User: The target is the sigma subunit of an AP complex: MQFMLLFSRQGKLRLQKWYVPLSDKEKKKITRELVQTMLAQKPKMCSFLEWCDLKIVYKRYASLYFCCAIEDQDNELITLEIIHRYVELLDKYFGSVSNSSIVF

The starting minibinder is: NHMSLSERIIKILIKYIAVHKEFIPEMIEMIKNEEDEEEREKLKENLGSLIRLYILYQILLKIVIKQYIADQ

Co-folded model of the target and the binder:
């Protein structure tokens, strides 16, 4: 994971976390270009995209975008898909049976 | 690197949990500072989803660690 961003639908950056050594100039450039790219796309609840050799996983909340750049590894996208599927199953299961009654 | 699928899931979950733990107080601050009631309610819904995901990630992490240890 190289970075994570949280920004508004208007493009206001609310939070940033960087896990790679980049200059402030590089961070500002990546942020500006990625935010512009994300806001130009059709609205989706969540997805991923390839941008400047990065794999970007994003999720749109009502007023915010959560987005993170992951390392370019062969099966990282498969791993993320598995995590999302398990979380969806857990979310459905706990929502339908009350959150305190299930132990795995 | 010769990481199994379970090890890759564990490492990603640890990072997601850490990031969500850092974002929750920032979302609370954003809610406190939002003067528009309609926007503030949307932020509260986002915070609720963030907290629920944080909890679900922690549950999934425990499940995956337990299975990984059992498979060793």
């Amino acid at each position: 994971m190289q970075f994570m961003l949280l920004f508004s639908r208007q493009g206001k950056l609310r939070l940033q976390k960087w896990y790679v050594p980049l200059s402030d100039k590089e961070k500002k450039k990546i942020t500006r270009e990625l935010v512009q790219t994300m806001l130009a796309q059709k609205p989706k609840m969540c997805s991923f995209l390839e941008w400047c050799d990065l794999k970007i996983v994003y999720k749109r909340y009502a007023s915010l975008y959560f987005c993170c750049a992951i390392e370019d590894q062969d099966n990282e996208l498969i791993t993320l898909e598995i995590i999302h599927r398990y979380v969806e199953l857990l979310d459905k299961y706990f929502g339908s049976v009350s959150n305190s009654s299930i132990v795995f | 690197n010769h990481m199994s699928l379970s090890e890759r899931i564990i490492k990603i979950l640890i990072k997601y949990i850490a990031v969500h733990k850092e974002f929750i107080p920032e979302m609370i601050e954003m809610i406190k500072n939002e003067e528009d009631e309609e926007e503030r309610e949307k932020l509260k819904e986002n915070l609720g989803s963030l907290i629920r995901l944080y909890i679900l990630y922690q549950i999934l992490l425990k499940i995956v660690i337990k299975q990984y240890i059992a498979d060793q």

What is the site like?

Advisor: It combines target strands, including M4, R14 to K17 and F66, with a helical surface running from E76 to F94. The starting binder has no reliable pose. All structures and binding effects here are computed, not measured.

User: What do the binder mutations E39L and L56I do?

Advisor: They are predicted to impair binding. Both lie in the second helix, but without a dependable pose, contacts cannot say why. The starting design remains the current lead.

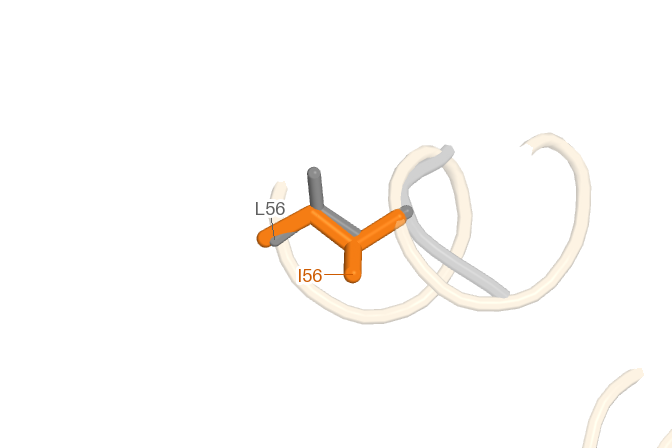
L56I, with the old binder overlaid on the new pose and no target residue near enough to draw; close-ups show old side chains in gray, new in orange and target residues in blue. The close-ups each come from a single predicted structure, whose polar contacts are dashed; the discussion ignores those that don't recur across predictions.

User: And I9V with E39K?

Advisor: Predicted binding is reduced, so neither stays. One trims the first helix's side chain and the other reverses a charge, but the placement is still uncertain.

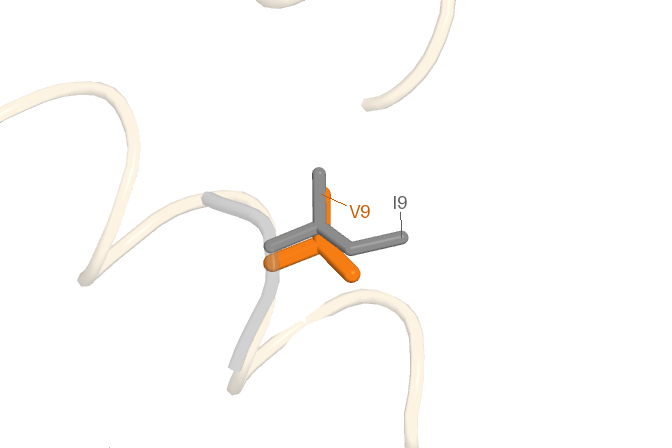
I9V, old binder overlaid on the new pose, with no target residue in range.

User: What about F23V and M30I?

Advisor: Predicted binding is essentially unchanged. These branched replacements in the first helix leave the pose unresolved and are not kept.

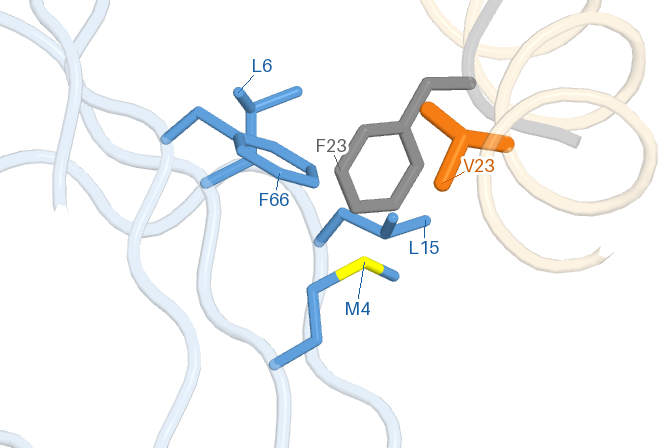
F23V with target M4, L6, L15 and F66.

User: Next, V19A with E22D?

Advisor: This mutant is predicted to strengthen binding greatly and becomes the current lead. A defined pose appears, with binder A19 against target M4 and binder D22 forming a salt bridge to target K17. Shorter side chains may let the first helix settle against the strands, though their individual effects are unknown.

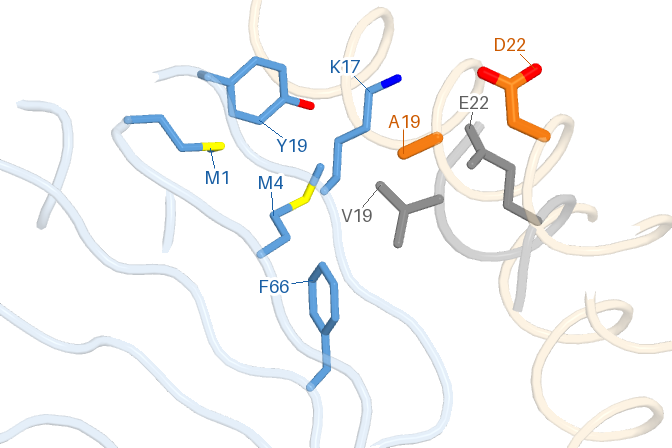
V19A and E22D with target M4, K17 and Y19.

User: How do L43Y and L53E fare?

Advisor: They underperform badly in silico and are dropped. Binder L43 has no stable contact and L53 only grazes target Y61 and V87, yet the mutant loses its clear pose. A charge beside those greasy residues may be costly, or the binder's own packing may suffer.

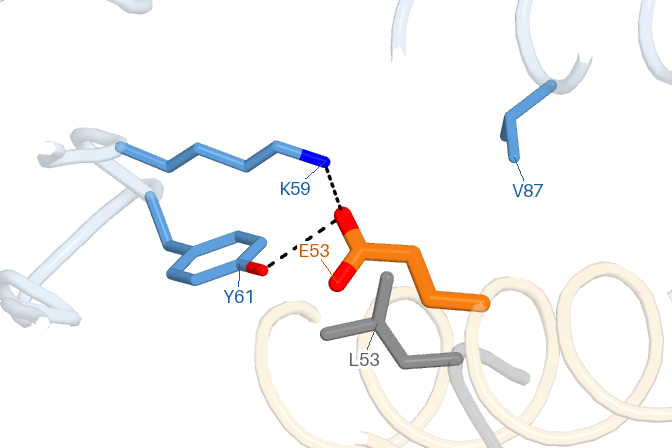
L53E with target K59, Y61 and V87.

User: And R8K with D22N?

Advisor: Predicted binding is sharply reduced, and the pose becomes unreliable, so the current lead stands. Binder R8 only brushes target D74 and T79. The likelier cause is that neutral asparagine cannot keep the salt bridge to target K17.

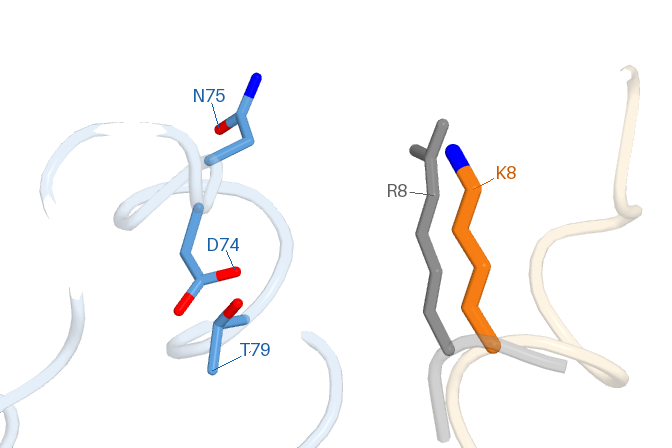
R8K with target D74, N75 and T79.

User: What happens with Y16M and L60M?

Advisor: They are predicted to be very harmful and are discarded. Binder Y16 sits against target M1, M4, C68 and L80, and binder L60 against target I83, Y86 and L90. Flexible methionines may fit these patches poorly, as no convincing pose remains.

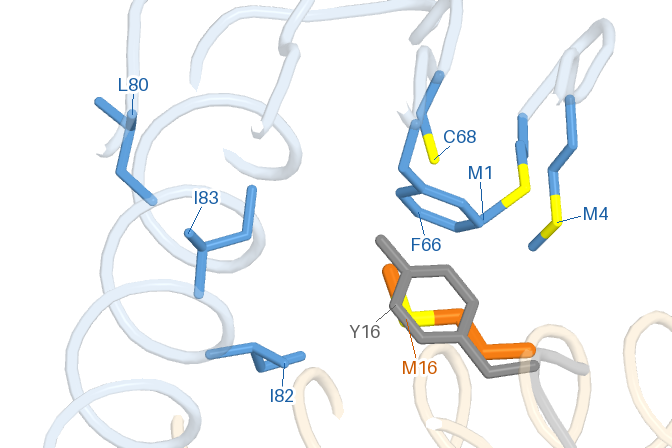
Y16M with target M1, M4, C68 and L80.

User: What about H20F, N46D and K66P?

Advisor: Together they are predicted to improve binding, and all enter the current lead. Binder F20 keeps histidine's contact with target F66, now with a more hydrophobic ring. D46 retains the hydrogen bond to target S63, adds a salt bridge to target R14 and touches target L64. Binder position 66 makes no lasting contact either way. The first two mutations offer plausible explanations, but neither is isolated.

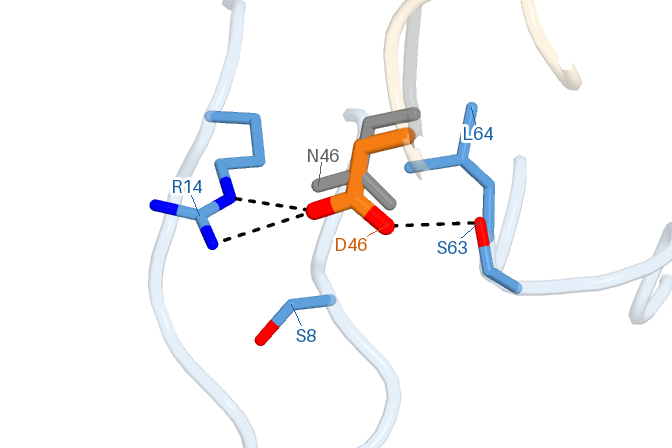
N46D with target R14, S63 and L64.

User: And E39Q with L56Q?

Advisor: This mutant is predicted to weaken binding severely and is set aside. Binder position 39 loses salt bridges to target K12 and R14. Position 56 leaves target Y61, V87, L90, D91 and F94, and the pose shifts. Polar glutamine probably suits that mostly oily patch poorly.

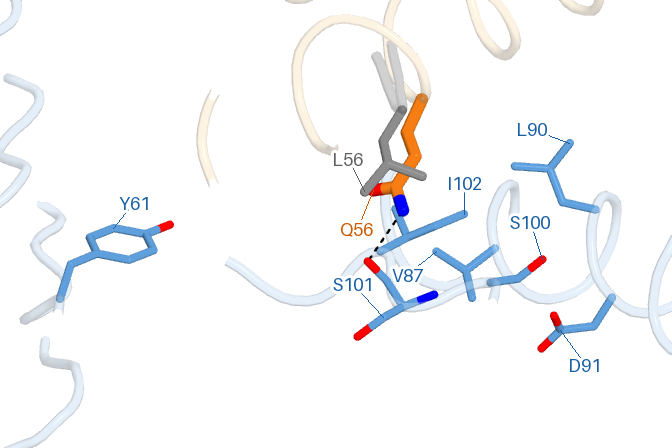
L56Q with target Y61, V87, L90 and D91.

User: How about N1R and Y16V?

Advisor: They are predicted to be harmless, with no gain to carry forward. The binder's first residue loses a faint touch on target D74. Valine at 16 keeps target M4 and F66 while giving up M1 and C68, suggesting that the ring is not essential.

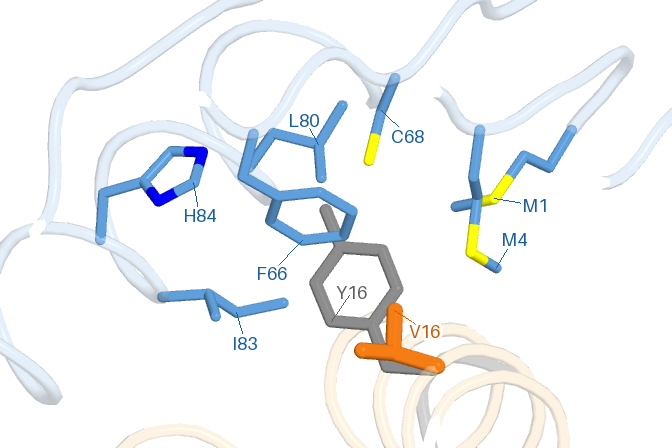
Y16V with target M1, M4, F66 and C68.

User: What do L13E and F23I do?

Advisor: They are predicted to impair binding heavily, so both go, and the pose is no longer trustworthy. Binder L13 rests on target I83, an awkward neighbor for a charge. Binder F23 spans target L6, L15, Q16 and K17, which isoleucine may be too small to cover.

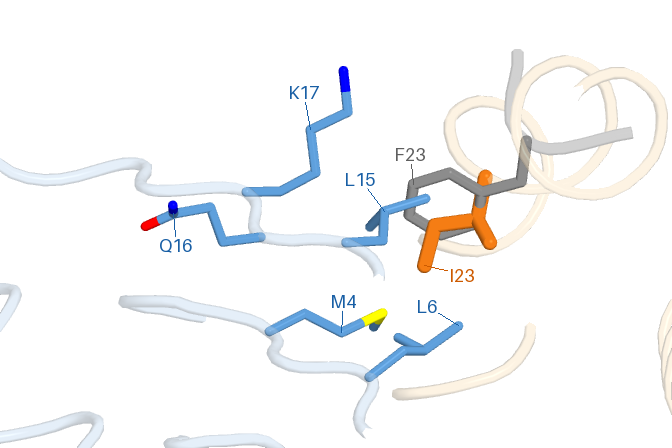
F23I with target L6, L15, Q16 and K17.

User: And L5T, E26Y and E39Q?

Advisor: Predicted binding is greatly reduced, and none is kept. Binder position 5 loses target I82, and position 39 trades its salt bridges for a hydrogen bond to target S63. Binder Y26 keeps target L15 and adds a hydrogen bond to the backbone of target R14. That apparently cannot compensate as the pose shifts and binder F23 leaves target Q16 and K17.

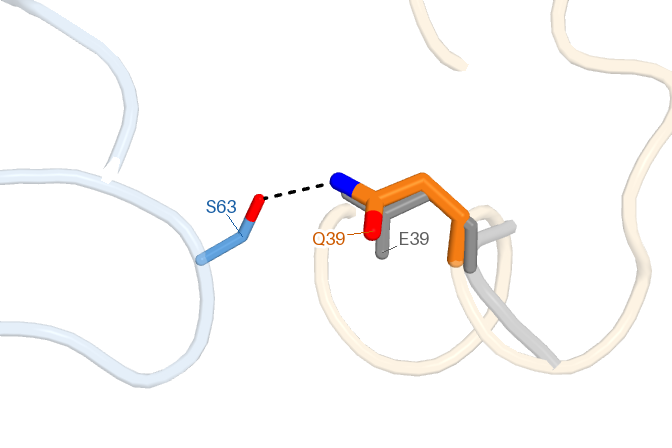
E39Q with target S63, old binder overlaid on the new pose.

User: What about E39K with Y57I?

Advisor: The mutant strongly underperforms in silico, loses its defined pose and is dropped. Lysine may be repelled by target K12 and R14, which pair with the glutamate. Isoleucine also removes a ring lying against target F66, I83 and V87.

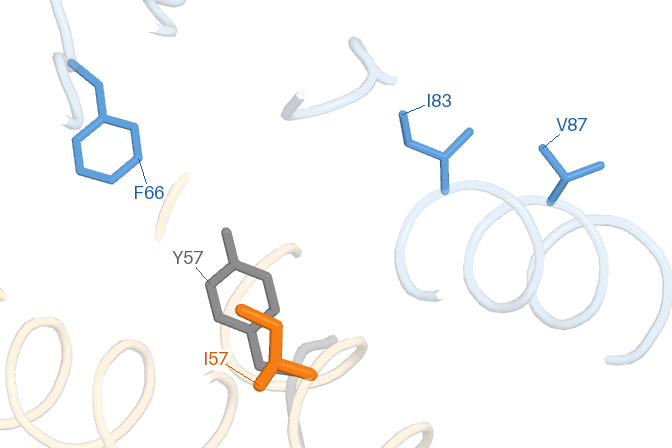
Y57I with target F66, I83 and V87.

User: And M3R with L43F?

Advisor: They are predicted to weaken binding, so the current lead holds. Position 3, in a binder loop, lets go of target D74 despite its new positive charge. Binder F43 reaches target S63 and L64 as well as R14, but the pose moves and binder Y16 loses target F66 and C68. The bulkier ring may displace the binder.

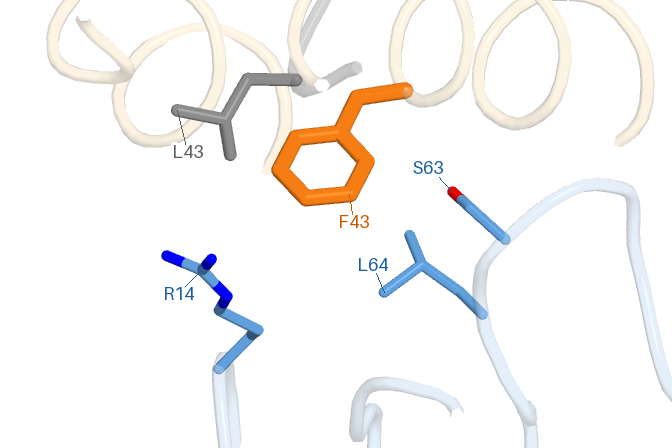
L43F with target R14, S63 and L64.

User: How do L5I and L43M compare?

Advisor: Predicted binding is about the same, and they are not adopted. Binder I5 still meets target I82, and M43 still meets target R14. Similarly sized hydrophobic side chains seem acceptable at both positions.

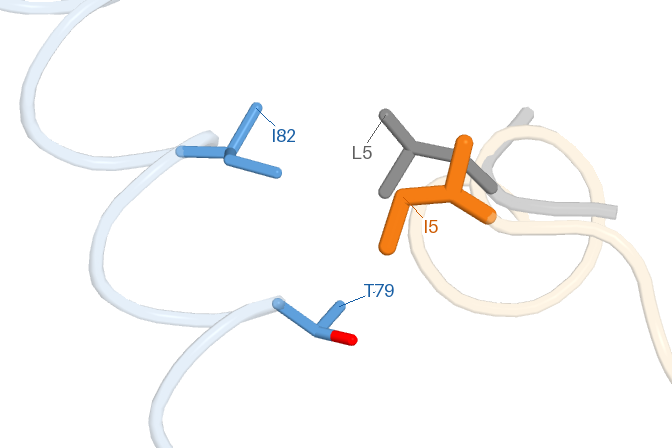
L5I with target T79 and I82.

User: What about F20L, I59L and L60W?

Advisor: These are predicted to be highly harmful and are rejected. Binder position 20 loses target F66, while 59 loses target L90 and hardly reaches F94. Tryptophan at 60 adds target V87 to I83, Y86 and L90, but its bulk may disturb neighbors, since binder I63 also leaves target L90.

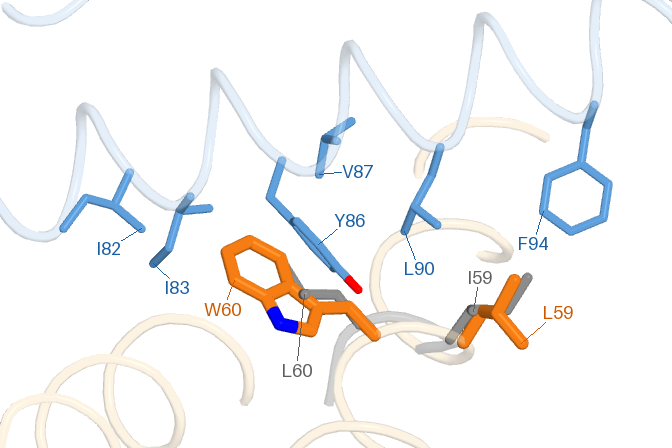
L60W and I59L with target I83, Y86, V87, L90 and F94.

User: And I9L with E26H?

Advisor: This mutant outperforms in silico and becomes the current lead. Binder L9 reaches target T79, I82 and I83, where isoleucine meets only I83, and position 26 stays on target L15. Binder K15 gains a backbone hydrogen bond to target Y19. Broader packing may explain the gain, which comes despite binder E39 losing both salt bridges.

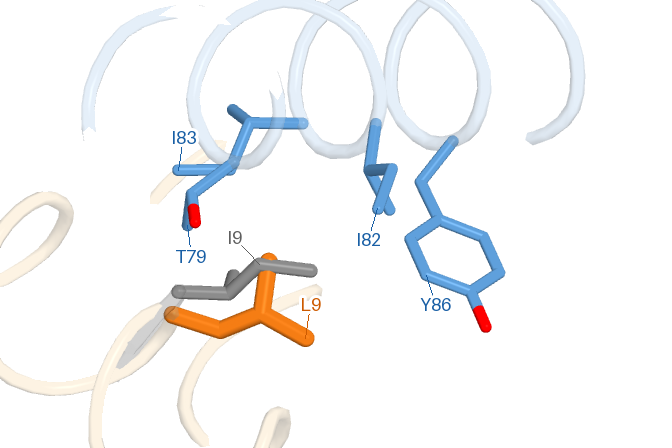
I9L with target T79, I82 and I83.

User: What do M27L and K42E do?

Advisor: They are predicted to impair binding markedly and are left out. Binder position 27 loses target L15. Position 42 leaves target A62 and S63 for Q10 and a salt bridge with K12. The new charge pair seemingly cannot offset lost packing and the loss of the hydrogen bond to target Y19.

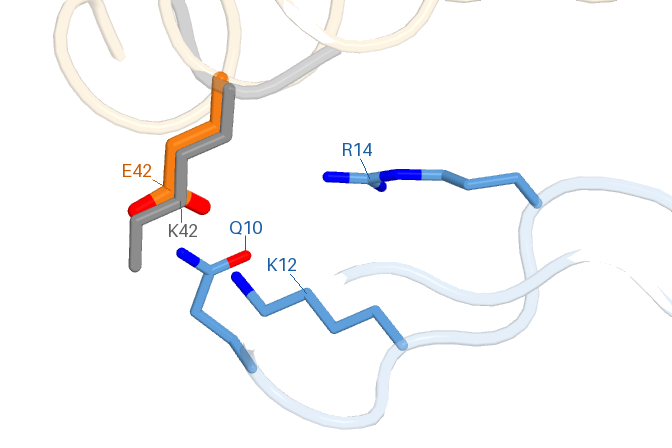
K42E with target Q10, K12 and R14, old binder overlaid on the new pose.

User: And L5Y with R8V?

Advisor: Predicted binding is reduced, so neither is retained. Binder Y5 still touches target I82, and V8 adds target E76 to D74 and T79. However, binder L9 loses target I82 and binder I63 loses target L90. Removing a positive charge near acidic residues may also hurt.

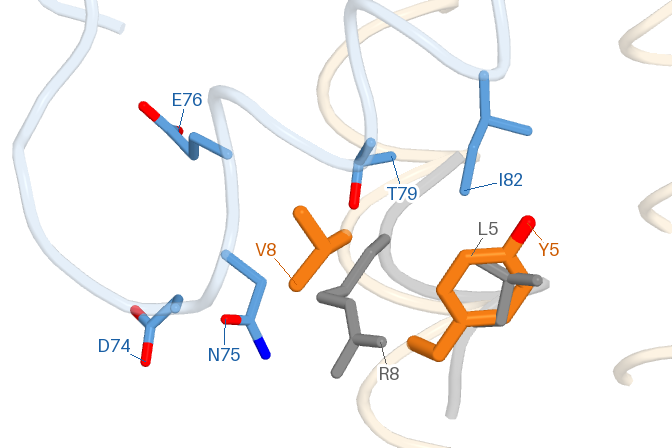
R8V and L5Y with target D74, E76, T79 and I82.

User: Which design comes out best?

Advisor: The one carrying I9L, V19A, H20F, E22D, E26H, N46D and K66P, with far better predicted binding than the start and a confidently modelled interface: NHMSLSERLIKILIKYIAAFKDFIPHMIEMIKNEEDEEEREKLKEDLGSLIRLYILYQILLKIVIPQYIADQ

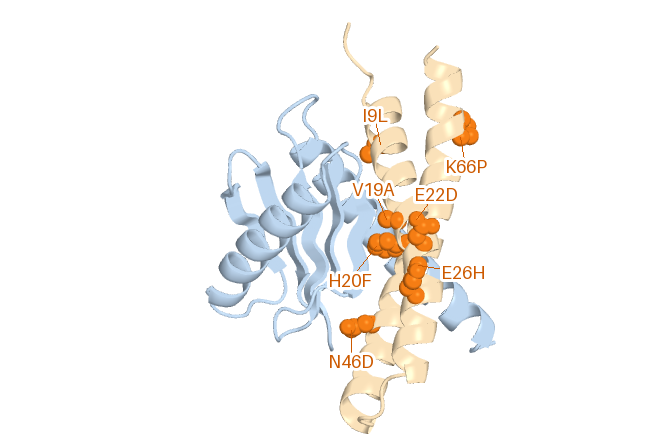
The final complex, with the target pale blue, the binder pale orange and side chains that differ from the start as orange spheres.

User: What does this target want from a binder?

Advisor: The predictions favor hydrophobic coverage of two surfaces. Against the target's helical face, from T79 to F94, they favor binder L9, I12, L13, L56, I59 and L60, plus aromatic Y57. Against the strands, they favor small A19 by target M4, F20 on target F66, and F23 and M27 on target L15. Binder position 16 appears to accept tyrosine or valine.

The favored polar anchors are aspartates: binder D22 pairs with target K17, and D46 hydrogen-bonds to the backbone of target A62, S63 and L64.

The predictions argue against polar residues at binder positions 13, 53 and 56, losing the charge at 22, and bulky rings at 43 or 60. Every mutant replacing binder E39 also underperforms in silico, although its salt bridges appear dispensable. Because mutations come in groups, each single-position preference remains an inference.